The target is a BON domain-containing protein from Pseudomonadota.

Target sequence: MIKPFQDDESATSIGDLSVENSTSAVVISGSLEVTRDKAGLKRARALKQFADAVVEQLEADGDLPDKVATAKAPVEEVDNPFR

Starting antibody Fv, numbered sequentially along each chain: VH: QVHLQQSGAELLRPGTSVKMSCKASGYTFTNFIIGWTKQRPGHGLEWIGDINPEDGDTNYNEKFKGKATLTADKSSSTAYMQFSSLTSEDSAIYYCARAKLLGKRYTAFRYWGQGTSVTVSS VL: DIILTQDELSNPVTSGESVSISCRSSKSLYYPFVATRLNWFLQRPGQSPQLLIYLVSLRRSGVSDRFSGSGSGTDFTLEISRVKAEDVGVYYCQQILYLPLTFGGGTKLEIK

Co-folded model of the target and the binder:
Amino acid sequence: MIKPFQDDESATSIGDLSVENSTSAVVISGSLEVTRDKAGLKRARALKQFADAVVEQLEADGDLPDKVATAKAPVEEVDNPFR
Amino acid sequence: QVHLQQSGAELLRPGTSVKMSCKASGYTFTNFIIGWTKQRPGHGLEWIGDINPEDGDTNYNEKFKGKATLTADKSSSTAYMQFSSLTSEDSAIYYCARAKLLGKRYTAFRYWGQGTSVTVSS
Amino acid sequence: DIILTQDELSNPVTSGESVSISCRSSKSLYYPFVATRLNWFLQRPGQSPQLLIYLVSLRRSGVSDRFSGSGSGTDFTLEISRVKAEDVGVYYCQQILYLPLTFGGGTKLEIK
């Protein structure tokens, strides 16, 4: 499992979600289908474990700033680059 | 600690082939893709393609299909690129670089080899 | 193919100045729920390209905070504050969202 904010190059997947680490942000891309079965439970547990790790790191930071320098893409209709 | 060591400069005749190498060290070779990039003076950078050493899966820029062949040898932690039917337009510096492919999403190419200079002259 | 257009800087830059380098994409690099995959590289004379900024605005470890990236959609900018002699080289943007992966034409930074 990635250690959130501890490096700027580690990356992994939870199903179709990709998770990319950096020291200033954790970038989560894609979607995740959690079916109502044992495979879905496994995916839900992985998601929970990751989310808990992120929250734990953020809560441990006593000097958490209001904002870091990141850019957010606008919402618009686009072609699918993953066909 | 991550290092990509590329093979030495090549001086070649038109119509021949060349196979260049990119030896990886300091990480688990099969966990990352190796991408290849062409740089001609004044022409910037062109992505040629990449290879996943784990299963040999490749992606090619259409411009280089049939021209470039990408392979990898797990036992030597070495990626290879072969060019066929060389012309003067193939004279360039060729870089290998490491990234990760998460499904179909690329991560950034963070580590680069030093480049292999190829000169094709008659 | 996605074309990334980078403007030339009109003159060599005075040491200590700030400079903005533009990158315009022929097609929006926005895709729902996918972080915009626009990167910046510096190639110093005689060296391999080195990654400075990835995902528009994230600095690679060891890159000076004098470098910052911004933008969205089709328009992206690399800002370099207090330009130093070590910043000389060619700056390339790269998109890794659509195949084929493409680079901008490069922007040469020179200091007078």

All structures and binding changes described here are computed predictions, not measurements.

The first mutant combines heavy-chain R110A with light-chain F33Y. In the starting design, heavy-chain Arg110 in CDR-H3 hydrogen-bonds to the backbone of target Asp8 and rests against target Glu9. Light-chain Phe33 in CDR-L1 lies against target Gly30 and pairs with its backbone. This variant is predicted to be a weaker binder than the start, which remains the reference. It cannot be placed reliably on the target, so its contacts are unknown, but removing a positive side chain beside two acidic residues is a plausible cost.

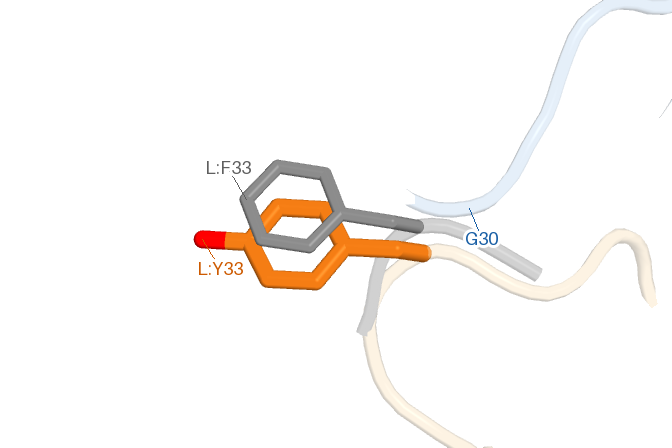
Light-chain F33Y beside target Gly30, with the old side chain gray, the new one orange and the target blue. The close-ups each come from a single predicted structure, whose polar contacts are dashed; the description keeps to bonds found in a majority of the models.

The next mutant carries heavy-chain F32Y and light-chain Y31K. Heavy-chain Phe32 in CDR-H1 has no stable target contact, whereas light-chain Tyr31 in CDR-L1 lies along target Val78 to Phe82 and hydrogen-bonds to target Asn80. With these substitutions, binding is expected to be better, and the mutant becomes the reference. Neither new residue holds a contact, so the interface does not explain the gain. The tyrosine's hold on the target's C-terminal tail appears dispensable.

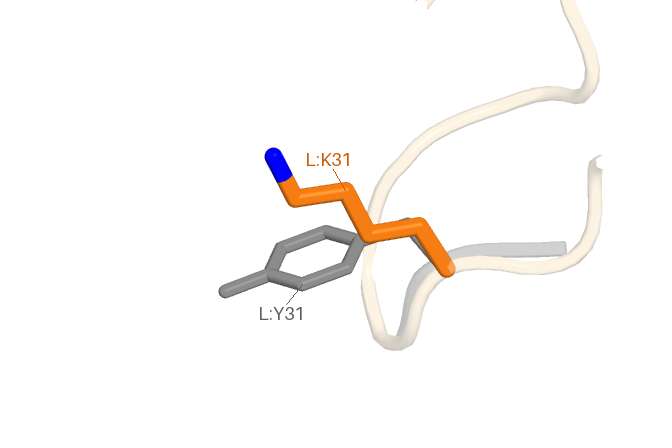
Light-chain Y31K, with the old binder laid onto the new pose and no target residue near enough to draw.

Heavy-chain T107R is then paired with light-chain Y54K. Heavy-chain Thr107 in CDR-H3 sits against target Glu20, and light-chain Tyr54, a framework residue, hydrogen-bonds to the backbone of target Asp8. This variant's computed binding is far weaker than that of the reference, and it is discarded. No dependable bound arrangement emerges. Although the nearby target surface is acidic, added positive charge apparently cannot replace the fit of the original side chains.

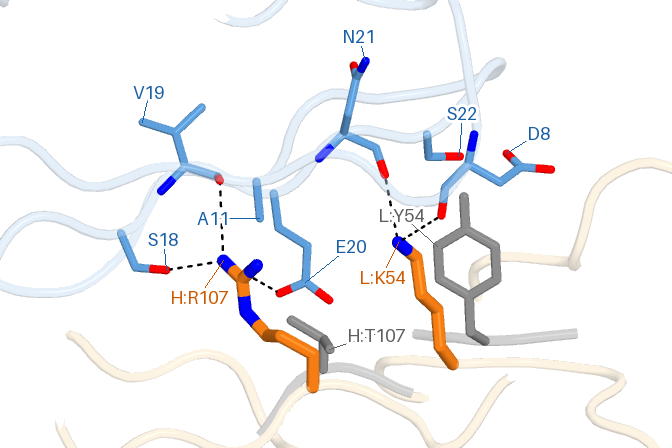
Heavy-chain T107R and light-chain Y54K with target Asp8, Ala11 and Ser18 to Ser22.

Light-chain V34I and Y54W follow. Light-chain Val34 in CDR-L1 only grazes target Ser29, while light-chain Tyr54 has its bond to target Asp8. The prediction is improved binding, and both substitutions enter the reference. In a shifted pose, light-chain Ile34 presses against target Ser29 and light-chain Trp54 covers target Glu20, Asn21 and Ser22. Light-chain Arg37 loses its hydrogen bond to target Ser29, and light-chain Ser61 trades one to target Asp8 for packing. The larger nonpolar surfaces probably outweigh these losses, though their separate contributions are unresolved.

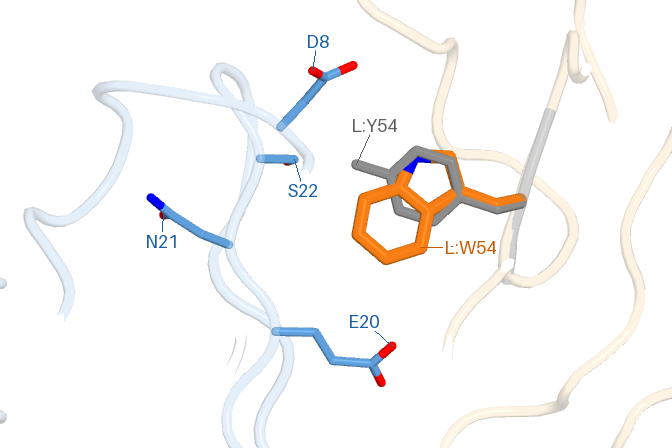
Light-chain Y54W with target Asp8, Glu20, Asn21 and Ser22, the old binder laid onto the new pose.

In CDR-L2, light-chain V56E replaces a valine with no lasting target contact, and light-chain R60K replaces an arginine that brushes target Asp8. This variant is predicted to be no different from the reference in binding and is not retained. Light-chain Glu56 remains unengaged and light-chain Lys60 keeps the same marginal contact, which suggests that both positions are peripheral.

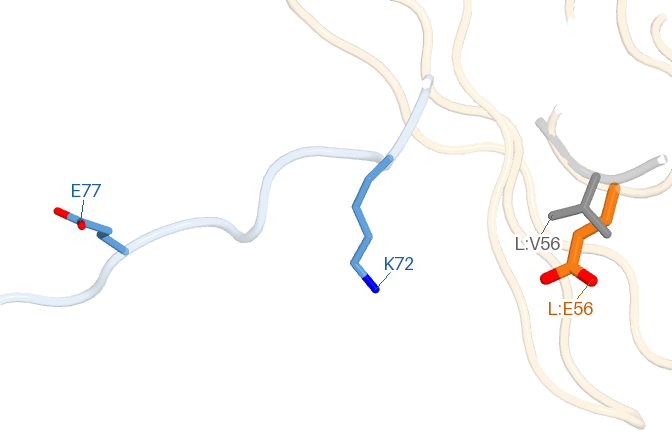
Light-chain V56E with target Lys72 and Glu77.

Another mutant joins heavy-chain R105V to light-chain A35V. Heavy-chain Arg105 in CDR-H3 hydrogen-bonds to target Ser18 and the backbone of target Asp16, and leans on target Ser29. Light-chain Ala35 in CDR-L1 bonds to target Ser29 through its own backbone. If both changes are made, binding is expected to be comparable, so the reference stands. The pose moves, and heavy-chain Val105 scarcely reaches target Ser18, while light-chain Val35 keeps the backbone bond and adds contact with target Val27. The new packing may offset the lost bonds, or the arginine may matter less than its contacts imply.

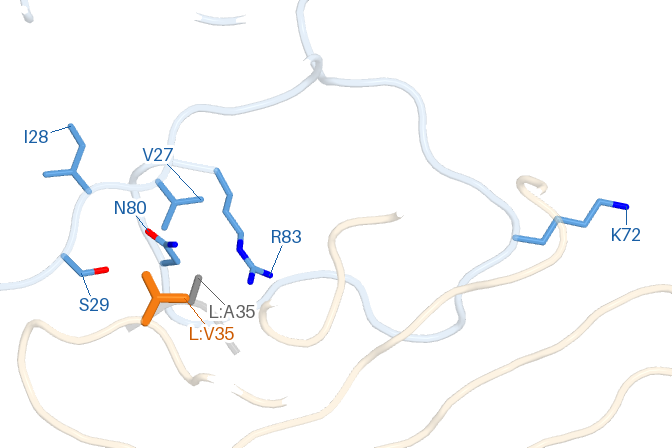
Light-chain A35V with target Val27, Ile28, Ser29, Lys72, Asn80 and Arg83.

Light-chain L58Y and R59Q both fall in CDR-L2. The leucine lightly touches target Ser24, Ala25 and Val27, and the arginine skims target Asp8 and Thr70. Modelled binding for this pair is on par with that of the reference, which is kept. The binder repositions, with light-chain Tyr58 settling on target Ala25 and Val27 and light-chain Gln59 staying marginal. Other contacts appear, including a salt bridge from heavy-chain Arg105 to target Asp16, and it is unclear why they bring no net benefit.

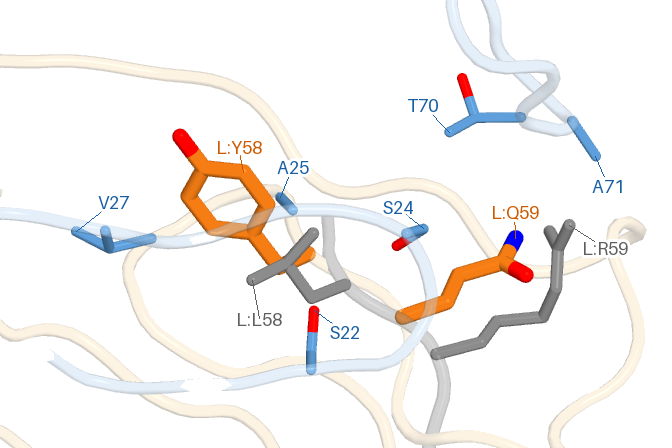
Light-chain L58Y and R59Q with target Ser22, Ser24, Ala25, Val27, Thr70 and Ala71.

Light-chain A35V returns alongside the reversion light-chain W54Y. In the reference, the alanine's backbone bonds to target Ser29 and the tryptophan spans target Glu20 to Ser22. The calculation gives impaired binding, and the mutant is dropped. Light-chain Val35 again reaches target Val27, but in the altered pose light-chain Tyr54 makes only glancing contacts, and heavy-chain Arg105 no longer rests on target Ser29. Since A35V is tolerated in its earlier pairing, loss of the broad indole ring is the likelier cause.

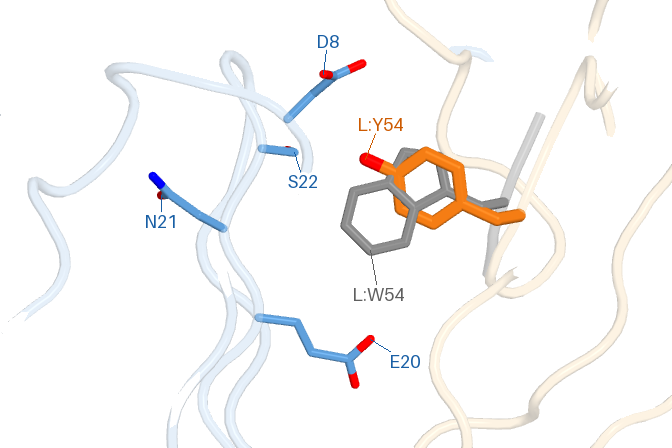
Light-chain W54Y with target Asp8, Glu20, Asn21 and Ser22.

The next pair is heavy-chain N52D and L102V. Heavy-chain Asn52 in CDR-H2 makes no persistent contact, and heavy-chain Leu102 in CDR-H3 sits on the target's strand residues Ala11, Thr12 and Ser18. This variant is predicted to be a stronger binder and becomes the reference. Heavy-chain Asp52 stays unengaged, and heavy-chain Val102 keeps the leucine's partners. The backbone of heavy-chain Gly103 gains a hydrogen bond to target Ser13, while heavy-chain Thr107 loses contact with target Glu20. The shorter, β-branched valine may let the loop lie closer to the strand, although N52D could also contribute.

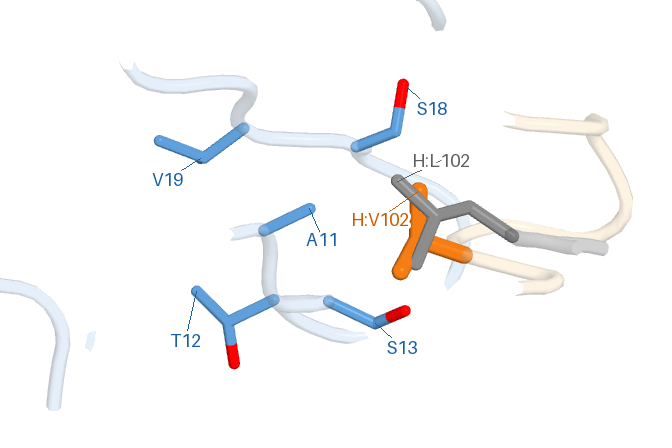
Heavy-chain L102V with target Ala11, Thr12, Ser13, Ser18 and Val19.

Heavy-chain G103P and A108P place two prolines in CDR-H3. The glycine supplies the backbone bond to target Ser13, and the alanine has no regular partner on the target. With both in place, binding is expected to be far poorer, and neither is kept. The pose changes, and heavy-chain Pro103 lies against target Ser13 and Asp16 without the hydrogen bond, while heavy-chain Pro108 just reaches target Glu20. Proline lacks an amide hydrogen and restricts the backbone, so either substitution could disturb the loop's fit.

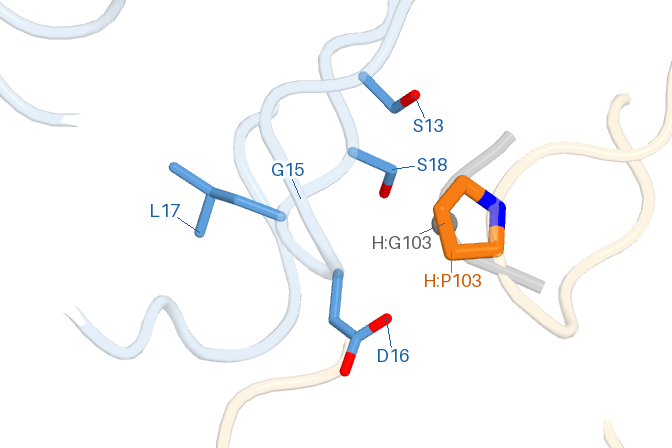
Heavy-chain G103P with target Ser13 and Gly15 to Ser18.

Heavy-chain G103P is next combined with heavy-chain R105V. The glycine bonds to target Ser13, and the arginine now bonds to target Ser18 and the backbones of target Asp16 and Ser29. This mutant's computed binding is weaker than that of the reference, which is unchanged. Heavy-chain Pro103 touches target Ser13 and Asp16 and forms a backbone bond to target Ser18, but heavy-chain Val105 keeps only a faint contact. The new bond seemingly does not make up for those lost.

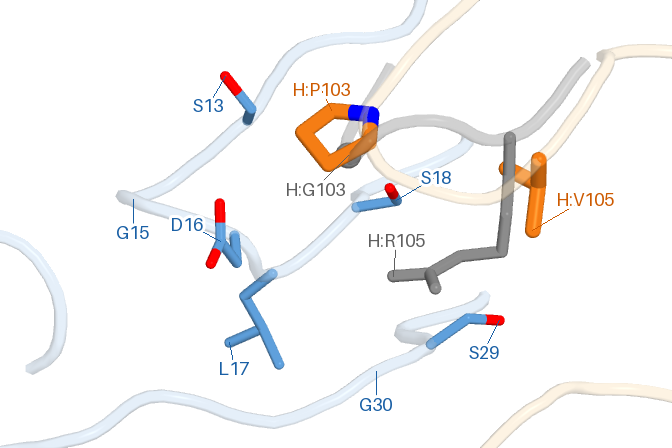
Heavy-chain G103P and R105V with target Ser13, Gly15 to Ser18, Ser29 and Gly30.

The reversion heavy-chain V102L comes with light-chain S57E in CDR-L2. The valine contacts target Ala11, Thr12 and Ser18, and the serine grazes target Ala71. The prediction is impaired binding, so the mutant is set aside. Heavy-chain Leu102 meets the same residues and light-chain Glu57 brushes target Thr70, but the pose shifts and heavy-chain Gly103 loses its bond to target Ser13. This supports the idea that the valine positions the neighboring backbone, without excluding a cost from the glutamate.

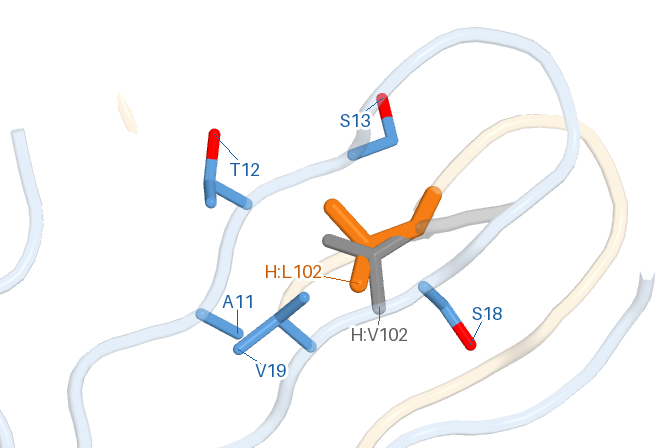
Heavy-chain V102L with target Ala11, Thr12, Ser13, Ser18 and Val19.

Heavy-chain V102L and G103P together replace the valine lying on target Ala11, Thr12 and Ser18 and the glycine bonded to target Ser13. This variant is predicted to be a weaker binder than the reference and is not adopted. Heavy-chain Leu102 retains only target Ala11 and Thr12, and heavy-chain Pro103 meets target Ser13 without bonding. Heavy-chain Arg105 also loses its bond to target Ser29, suggesting that the disturbance spreads along the loop.

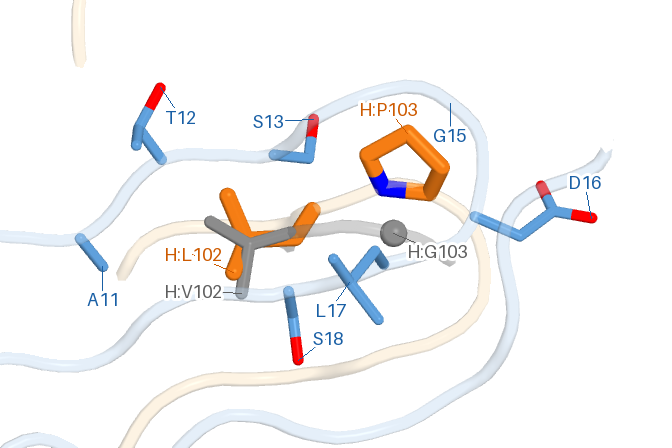
Heavy-chain V102L and G103P with target Ala11 to Ser13 and Gly15 to Ser18.

A further mutant pairs heavy-chain G103P with light-chain L101F. The glycine bonds to target Ser13, while light-chain Leu101 in CDR-L3 has no consistent target contact. If these substitutions are made, binding is expected to be much poorer, and the reference stays. Heavy-chain Pro103 rests on target Ser13 and Asp16, but heavy-chain Val102 loses target Ala11 and Thr12, and heavy-chain Arg105 loses its bond to target Asp16. The proline probably unseats the loop. Light-chain Phe101 does not engage the target, though its bulk could act indirectly.

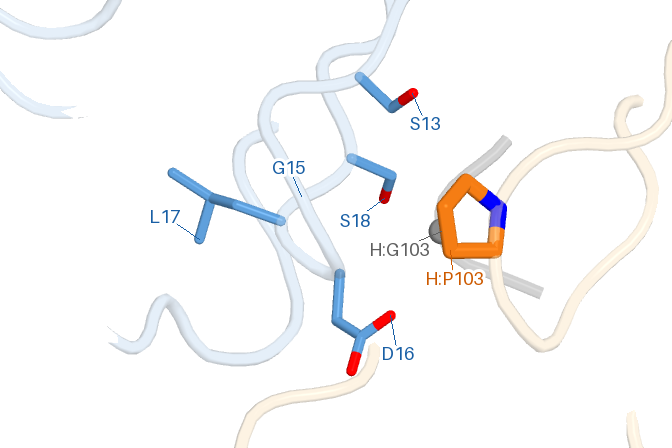
Heavy-chain G103P beside target Ser13, Gly15, Asp16, Leu17 and Ser18.

Heavy-chain R105N is tested with light-chain L58F. The arginine bonds to target Asp16, Ser18 and Ser29, and the leucine skims target Ser22, Ser24 and Val27. Modelled binding is on par with that of the reference, and the pair is not carried forward. Heavy-chain Asn105 keeps the bond to target Ser18, and light-chain Phe58 lies against target Ser22, Ala25 and Val27. Heavy-chain Lys104 gains a salt bridge to target Asp16, while light-chain Ser61 loses its backbone bond to target Asp8. The gains and losses plausibly cancel.

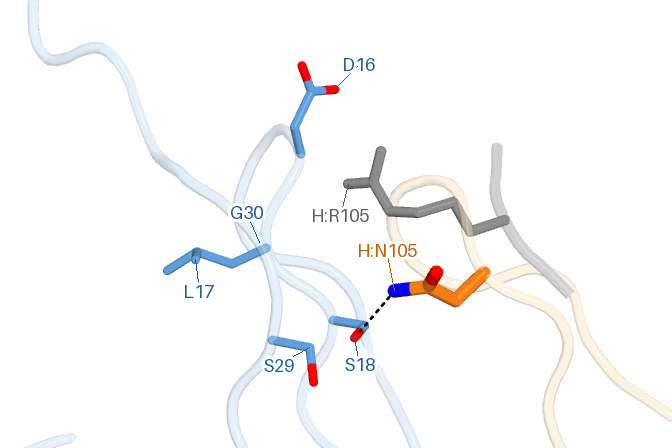
Heavy-chain R105N with target Asp16, Leu17, Ser18, Ser29 and Gly30.

Heavy-chain R98K and R110Y alter the two ends of CDR-H3. Heavy-chain Arg98 forms a salt bridge with target Glu9, and heavy-chain Arg110 lies against that glutamate while bonding to the backbone of target Asp8. The calculation gives severely impaired binding, and the mutant is rejected. Heavy-chain Lys98 and Tyr110 preserve these interactions, so local contacts do not explain the size of the drop. Reduced positive charge may contribute, as may the loss of the bond from heavy-chain Gly103 to target Ser13 and of packing between heavy-chain Arg105 and target Ser29.

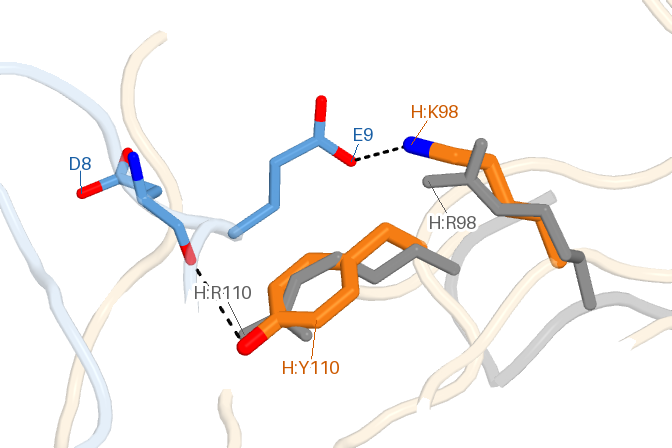
Heavy-chain R110Y and R98K with target Asp8 and Glu9.

The best design overall carries heavy-chain F32Y, N52D and L102V with light-chain Y31K, V34I and Y54W. It is predicted to bind far better than the start, and its interface is modelled with moderate confidence.

Final sequence: VH: QVHLQQSGAELLRPGTSVKMSCKASGYTFTNYIIGWTKQRPGHGLEWIGDIDPEDGDTNYNEKFKGKATLTADKSSSTAYMQFSSLTSEDSAIYYCARAKLVGKRYTAFRYWGQGTSVTVSS VL: DIILTQDELSNPVTSGESVSISCRSSKSLYKPFIATRLNWFLQRPGQSPQLLIWLVSLRRSGVSDRFSGSGSGTDFTLEISRVKAEDVGVYYCQQILYLPLTFGGGTKLEIK

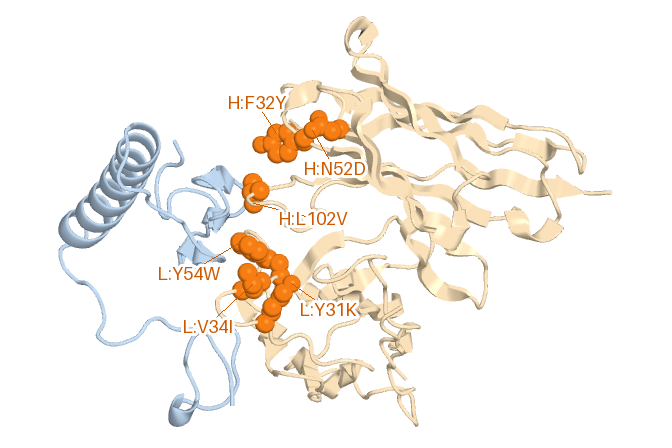
The final complex, with the target pale blue, the binder pale orange and side chains that differ from the start as orange spheres.

The predictions favor a binder that engages the target's strands and its acidic Asp8 and Glu9 loop, with no apparent need for its C-terminal tail. At the acidic loop they favor arginines at heavy-chain 98 and 110, accompanied by heavy-chain Tyr111. Along target Ala11 to Ser13, they favor a compact valine at heavy-chain 102 followed by a glycine whose backbone can bond to the strand. On the light chain, they favor a broad aromatic ring at 54 over target Glu20 to Ser22 and an isoleucine at 34 against target Ser29. Backbone bonds from light-chain 33 and 35 and a salt bridge from light-chain Arg37 to target Glu20 support this arrangement.

Heavy-chain 105 and light-chain 35, 56 and 58 to 60 accept other side chains in some pairings, without predicted gain. The predictions disfavor proline at heavy-chain 103, leucine at heavy-chain 102, replacement of heavy-chain Arg110, and lysine at light-chain 54 combined with arginine at heavy-chain 107. Because every mutant carries two substitutions, each preference for a single position remains an inference.